Designing a minibinder against a teneurin NHL domain-containing protein

The target, possibly a single domain of this protein from the FCB group of bacteria: MVFLVREGVLFVVDSGNHRIRTIEADTIRIVAGNGTDGYSGDGGPATDASLNGPMAVYVDHDGNVYFADTDNHRIRRLEAESGIVITVAGSGRSGQCRVDIPATKSKRQQF

The starting binder, 71 residues long: EDDARDLGRNPGNKVRAVLFARRHFTPAQIESLFPSGYEALSVSFDPPVRLPDGRYLYTGTFRPRRRRRRR

The predicted pose of the binder on its target:
């Protein structure tokens, strides 16, 4: 585990199985998704949450993982220490995305 | 062990790997990060994207190991 963190972190986006996984110390783990397509589980463990076609993973300096829950039309965040997932952008409708930014200058367009 | 059981089992469904690296990796080094139950059958390493924080972003496409296709 320490070796991969020291040199970087590797994620596997298993979109067709509606999961995000990580590889640490030769062990592959599910870090988000219960294998069922759908939208559920915000505020609880990310491994119990339903995702739909997850894609595009980013990890920040604190280890929080952002991902596009693409077919749910949302951006979700996996908290590093707790393993809790929340939605940080999007309303679940195709062509619409709500983001946490100042709205004064934003031009919002339906997706 | 159990976590890897269904990885990429849907036919025609490739998995993507995203490595946030603190140094350069070769394709062989990235393949070596996967447990023995997987193989990188289709790996694309474009020049890595250099992130503002100095990390390197590598991406690739992988498939689960196919059953006994070797002699």
């Amino acid at each position: 585990m320490v070796f991969l963190v020291r040199e970087g972190v590797l994620f596997v986006v298993d979109s067709g199985n509606h999961r995000i996984r990580t590889i640490e110390a030769d062990t592959i783990r599910i870090v988000a998704g219960n294998g069922t397509d759908g939208y559920s589980g915000d505020g609880g463990p990310a491994t119990d949450a339903s995702l739909n076609g997850p894609m595009a993973v980013y990890v920040d300096h604190d280890g929080n993982v952002y991902f596009a829950d693409t077919d749910n039309h949302r951006i979700r965040r996996l908290e590093a220490e707790s393993g809790i997932v929340i939605t940080v952008a999007g309303s679940g409708r195709s062509g619409q995305c709500r983001v946490d930014i100042p709205a004064t200058k934003s031009k919002r367009q339906q997706f | 062990e159990d976590d890897a059981r269904d990885l990429g089992r849907n036919p025609g469904n490739k998995v993507r790997a995203v490595l946030f690296a603190r140094r350069h990796f070769t394709p062989a080094q990235i393949e070596s990060l996967f447990p023995s139950g997987y193989e990188a059958l289709s790996v694309s390493f474009d020049p890595p994207v250099r992130l503002p924080d100095g990390r390197y972003l590598y991406t690739g496409t992988f498939r689960p190991r196919r059953r006994r296709r070797r002699r």

The site centres on a target strand running through L10 to D14, flanked by V57, Y58 and V59 on one side and I23 and I28 on the other. The binder's first strand pairs with it, backbone to backbone. All structures and outcomes here come from a predictive model, and real binding may differ. Each candidate carries swaps in the binder and is compared with the parent sequence, the best design up to that point.

What is the verdict on Y38W? Prediction: detrimental. The binder's loop residue Y38 rests against target I28, whereas tryptophan finds no lasting contact. Contacts with target E7 and H61 also disappear, so the larger ring may disturb how the whole binder sits.

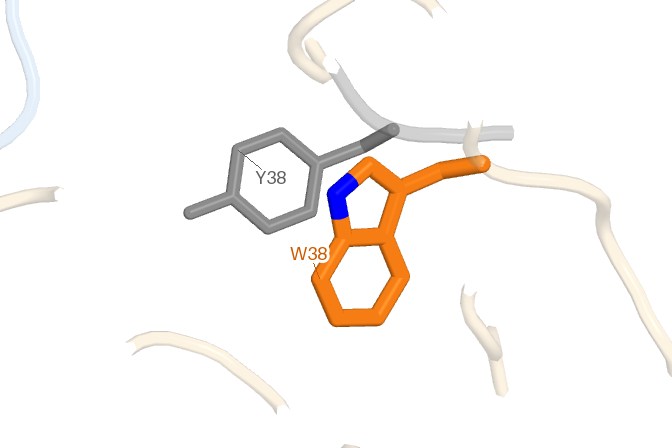
Y38W, with no target residue near enough to draw; in the close-ups, old side chains are gray, new ones orange and target residues blue. In every panel, a dashed line is a polar contact in that particular model; some don't hold up in repeat predictions, and the text doesn't count them.

Gain, loss or no change from L19F, P35V and D53S together? Prediction: a large loss. In the parent sequence, L19 lies against target V9 and L10, P35 against target I23 and D26 to I28, and D53 hydrogen-bonds to target H61. The candidate has no reliable binding position, and the blame cannot be divided.

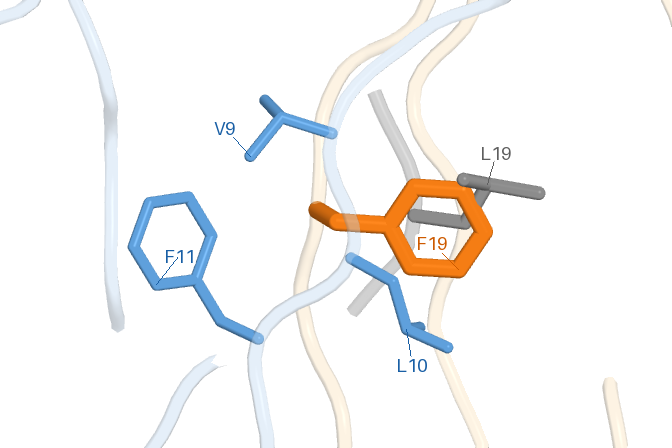
L19F overlaid on the parent complex, with target V9, L10 and F11.

Where does A17E stand against the parent sequence? Prediction: far behind. A17, in the binder's first strand, only grazes target L10, F11 and V12. With glutamate, no convincing complex forms, probably because a longer, charged side chain is hard to bury beside those hydrophobic residues.

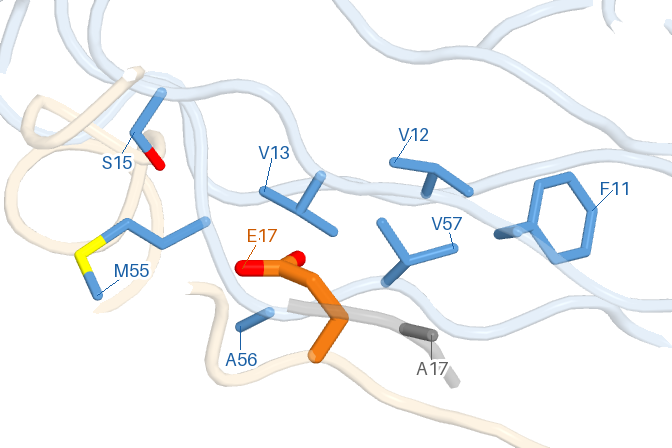
A17E overlaid on the parent complex, near target F11, V12, V13 and V57.

And the verdict on L7H, F20W and F34L? Prediction: strongly detrimental. Binder L7 leans on target D14 and R21, F20 on target V9, F11 and V57 to V59, and F34 on target L10 and I23. Changing all three leaves the placement uncertain, without singling out a cause.

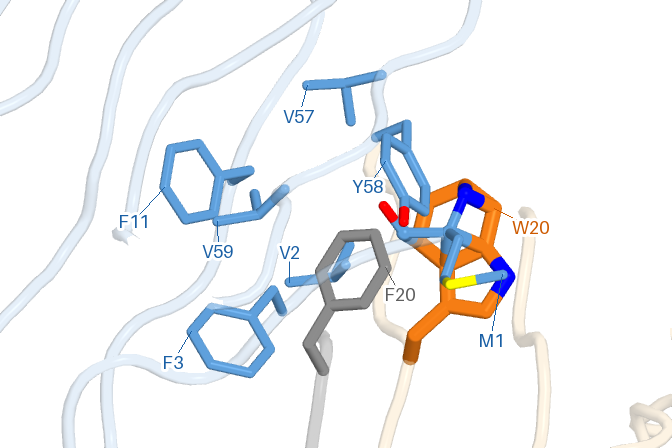
F20W among target F11, V57, Y58 and V59.

Do we gain or lose with Y38R? Prediction: we lose heavily. A flexible, charged chain replaces the ring that meets target I28, and the binder no longer docks dependably. Isoleucine offers that charge no partner.

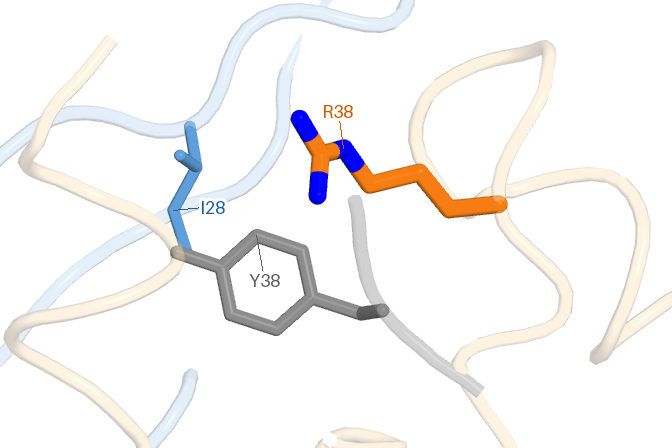
Y38R overlaid on the parent complex, beside target I28.

How does Y38H compare with the parent sequence? Prediction: far behind. Histidine offers target I28 a smaller, more polar ring, and no clear binding position emerges. Since tryptophan and arginine also fall short, tyrosine's particular size and shape seem to matter.

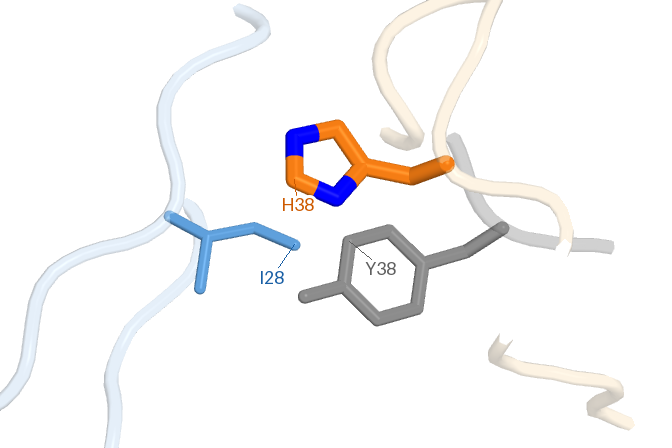
Y38H beside target I28.

What should we make of L7S? Prediction: strongly detrimental. The binder's loop leucine lies against target D14 and R21, and with serine the complex is poorly defined. Even charged residues have carbon stems to pack against, and serine is probably too short to cover them.

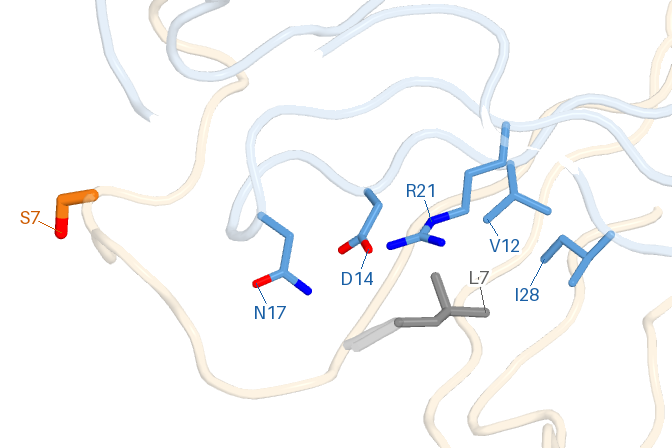
L7S overlaid on the parent complex, near target V12, D14 and R21.

Is P35S a gain, a loss or neither? Prediction: a large loss. The proline nestles against target I23, D26, T27 and I28, while serine holds none of them steadily. Binder F62 picks up target I23, but this apparently cannot replace a nonpolar ring that also stiffens its loop.

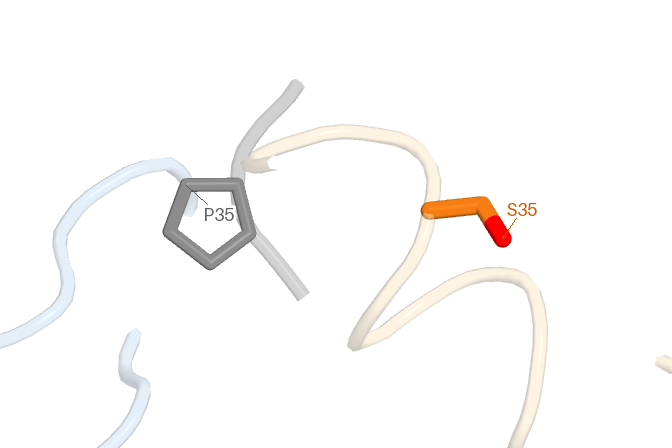
P35S, with the parent overlaid on the new position and no target residue in range.

Where does D53K leave us? Prediction: level with the parent sequence, which stays. The binder's loop aspartate both touches and hydrogen-bonds to target H61; lysine keeps only the touch. Neither that bond nor the negative charge appears essential.

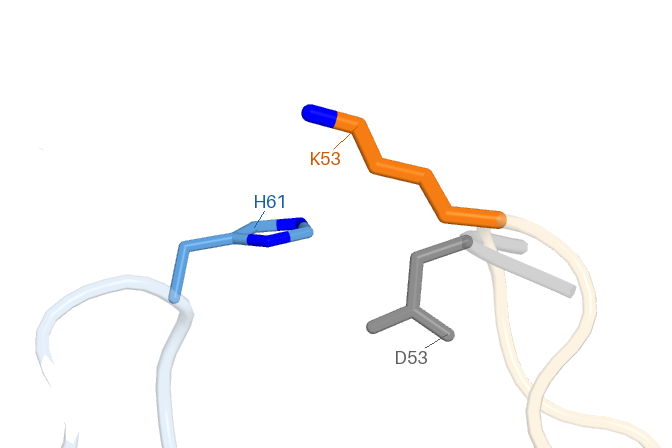
D53K beside target H61.

What is the verdict on A4L, F25R and L41G? Prediction: beneficial. F25 only brushes target E7, whereas arginine forms a salt bridge with it. A4 packs against target I28, but leucine merely skims it and target I23. Position 41 has no stable contact either way, and binder D3 lets go of target R21, R29 and I30. The charge pair is a plausible explanation, though no swap is tested alone. All three enter the parent sequence.

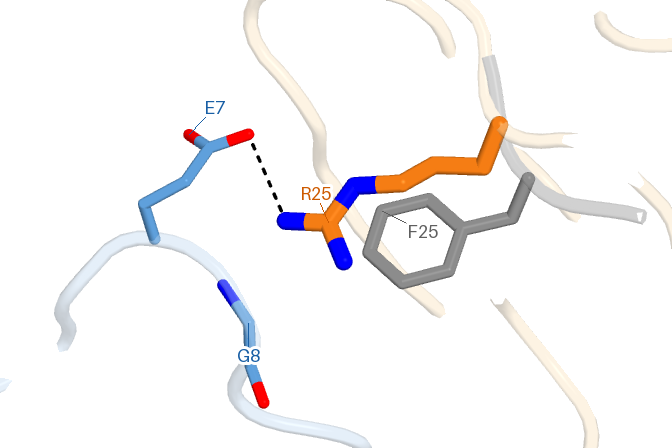
F25R with target E7 and G8.

Gain or loss from A17T, L19H and F20I? Prediction: a large loss. Along the binder's first strand, A17 grazes target L10 to V12, L19 now meets target G8 and L10, and F20 covers target V57 to V59. The candidate finds no trustworthy position. Added polarity or the missing aromatic ring could each be responsible.

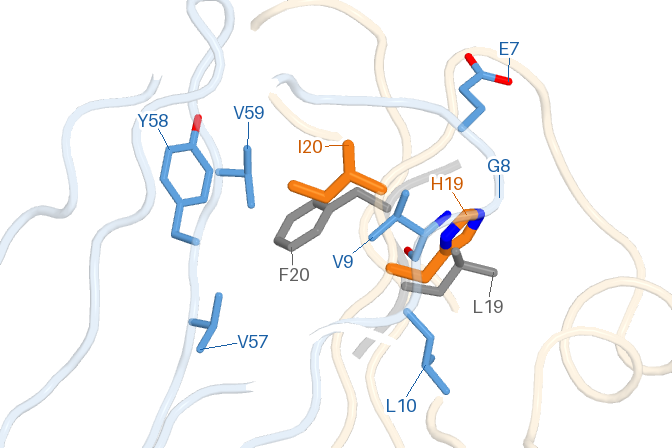
L19H and F20I, with target E7 to L10 and V57 to V59.

Where do L4V, V18E and R25H put us? Prediction: far behind the parent sequence. L4 barely reaches target I23 and I28, V18 pairs its backbone with target F11, and R25 bridges to target E7. The new complex is too uncertain to read. Glutamate brings charge to a hydrophobic surface and histidine is mostly uncharged, but their effects cannot be separated.

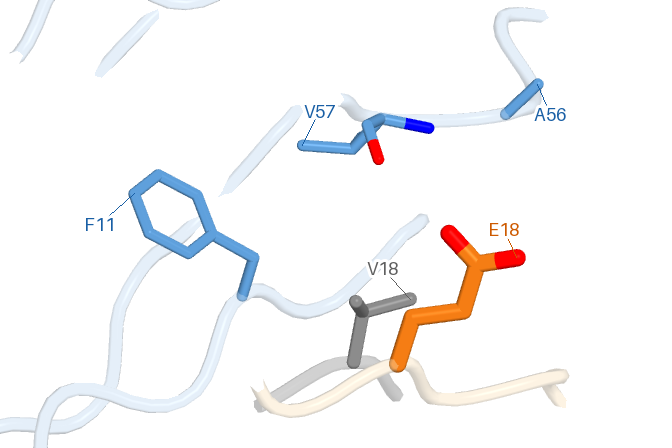
V18E overlaid on the parent complex, with target F11, A56 and V57.

How should we judge L19N? Prediction: detrimental. Leucine's packing against target G8 and L10 gives way to hydrogen bonds with the backbone of target E7 and V9. Binder R25 trades its salt bridge for a bond to that same E7 backbone, and binder L4 settles against target I23. The new bonds seem not to repay the lost packing and charge pair.

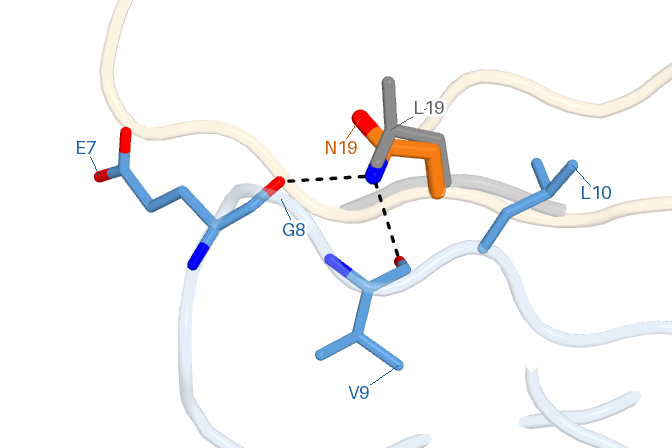
L19N with target E7, G8, V9 and L10.

Gain, loss or no change from G60M? Prediction: a gain. Glycine, in the binder's third strand, makes no steady contact, but methionine reaches target L10, probably burying more hydrophobic surface. Binder A17, V18 and R55 also gain packing against target V12, V57 and H61 respectively, while binder F62 leaves target V12. G60M joins the parent sequence.

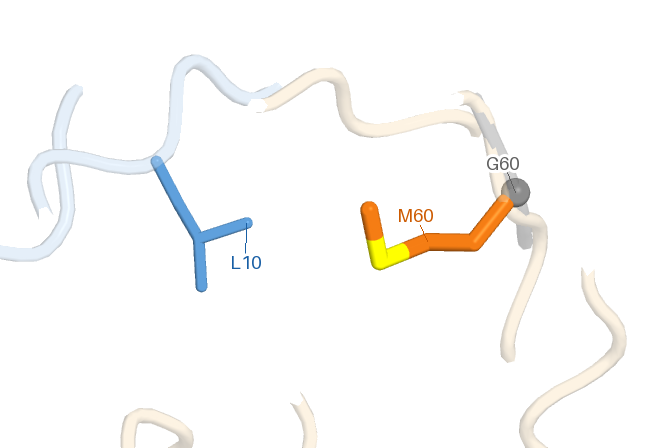
G60M beside target L10.

How does R69P stand against this parent sequence? Prediction: behind. Neither residue, near the binder's C-terminus, holds the target. Yet binder N10, F34 and P35 lose contacts with target G16, L10 and I23 respectively, while binder D2 gains target I28 to I30. Any effect looks indirect.

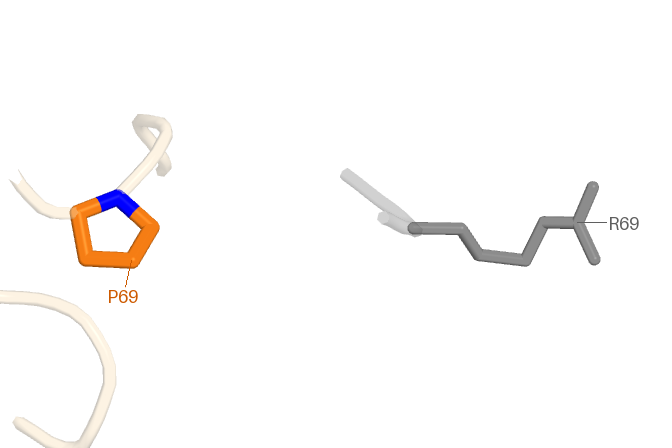
R69P, with the parent overlaid on the new position and no target residue in range.

What is the verdict on S42E? Prediction: strongly detrimental. This binder loop position has no lasting target contact before or after. Binder L4 even gains packing against target I28, and binder D6 forms salt bridges with target R19 and R21. These contacts do not explain the decline.

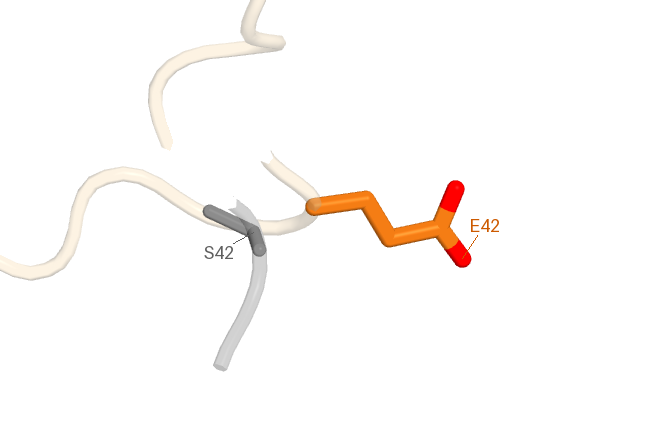
S42E, with no target residue near enough to draw.

Do we gain or lose with F20R? Prediction: we lose heavily. Phenylalanine covers target V57, Y58 and V59, and with arginine there is no dependable binding position. This largely nonpolar patch probably suits a ring much better than a charge.

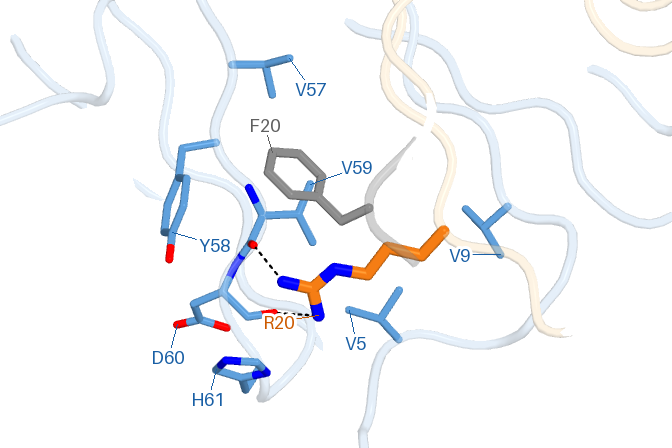
F20R near target V9, V57, Y58 and V59.

The best design carries A4L, F25R, L41G and G60M, and is predicted to bind far better than the start, with a confidently modelled interface: EDDLRDLGRNPGNKVRAVLFARRHRTPAQIESLFPSGYEAGSVSFDPPVRLPDGRYLYTMTFRPRRRRRRR

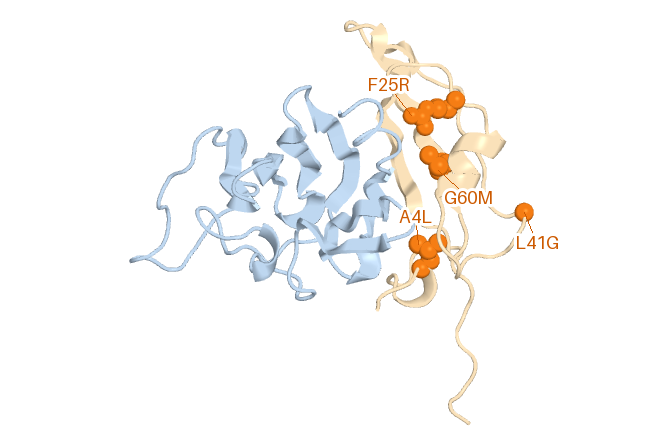
The final complex, with the target pale blue, the binder pale orange and side chains changed from the start as orange spheres.

So what does this target want? The predictions favor a binder strand whose R16 and V18 pair with the backbone of target V13 and F11, surrounded by nonpolar side chains. Alanine suits binder position 17 beside target V12, leucine position 19, and phenylalanine position 20 over target V57 to V59. Target L10 is covered by binder L33, F34 and a long hydrophobic residue such as M60. In the loops, the predictions favor keeping L7 against target D14 and R21, P35 against target I23, and Y38, even though that tyrosine makes no steady contact in the final model.

At the rim, arginine at binder position 25 complements target E7, though its separate contribution is unknown, and position 53 accepts either aspartate or lysine. The predictions argue against charge at binder positions 17 and 20, against small polar replacements at 7, 19 and 35, and against assuming that positions away from the target, such as 42 and 69, are free to change.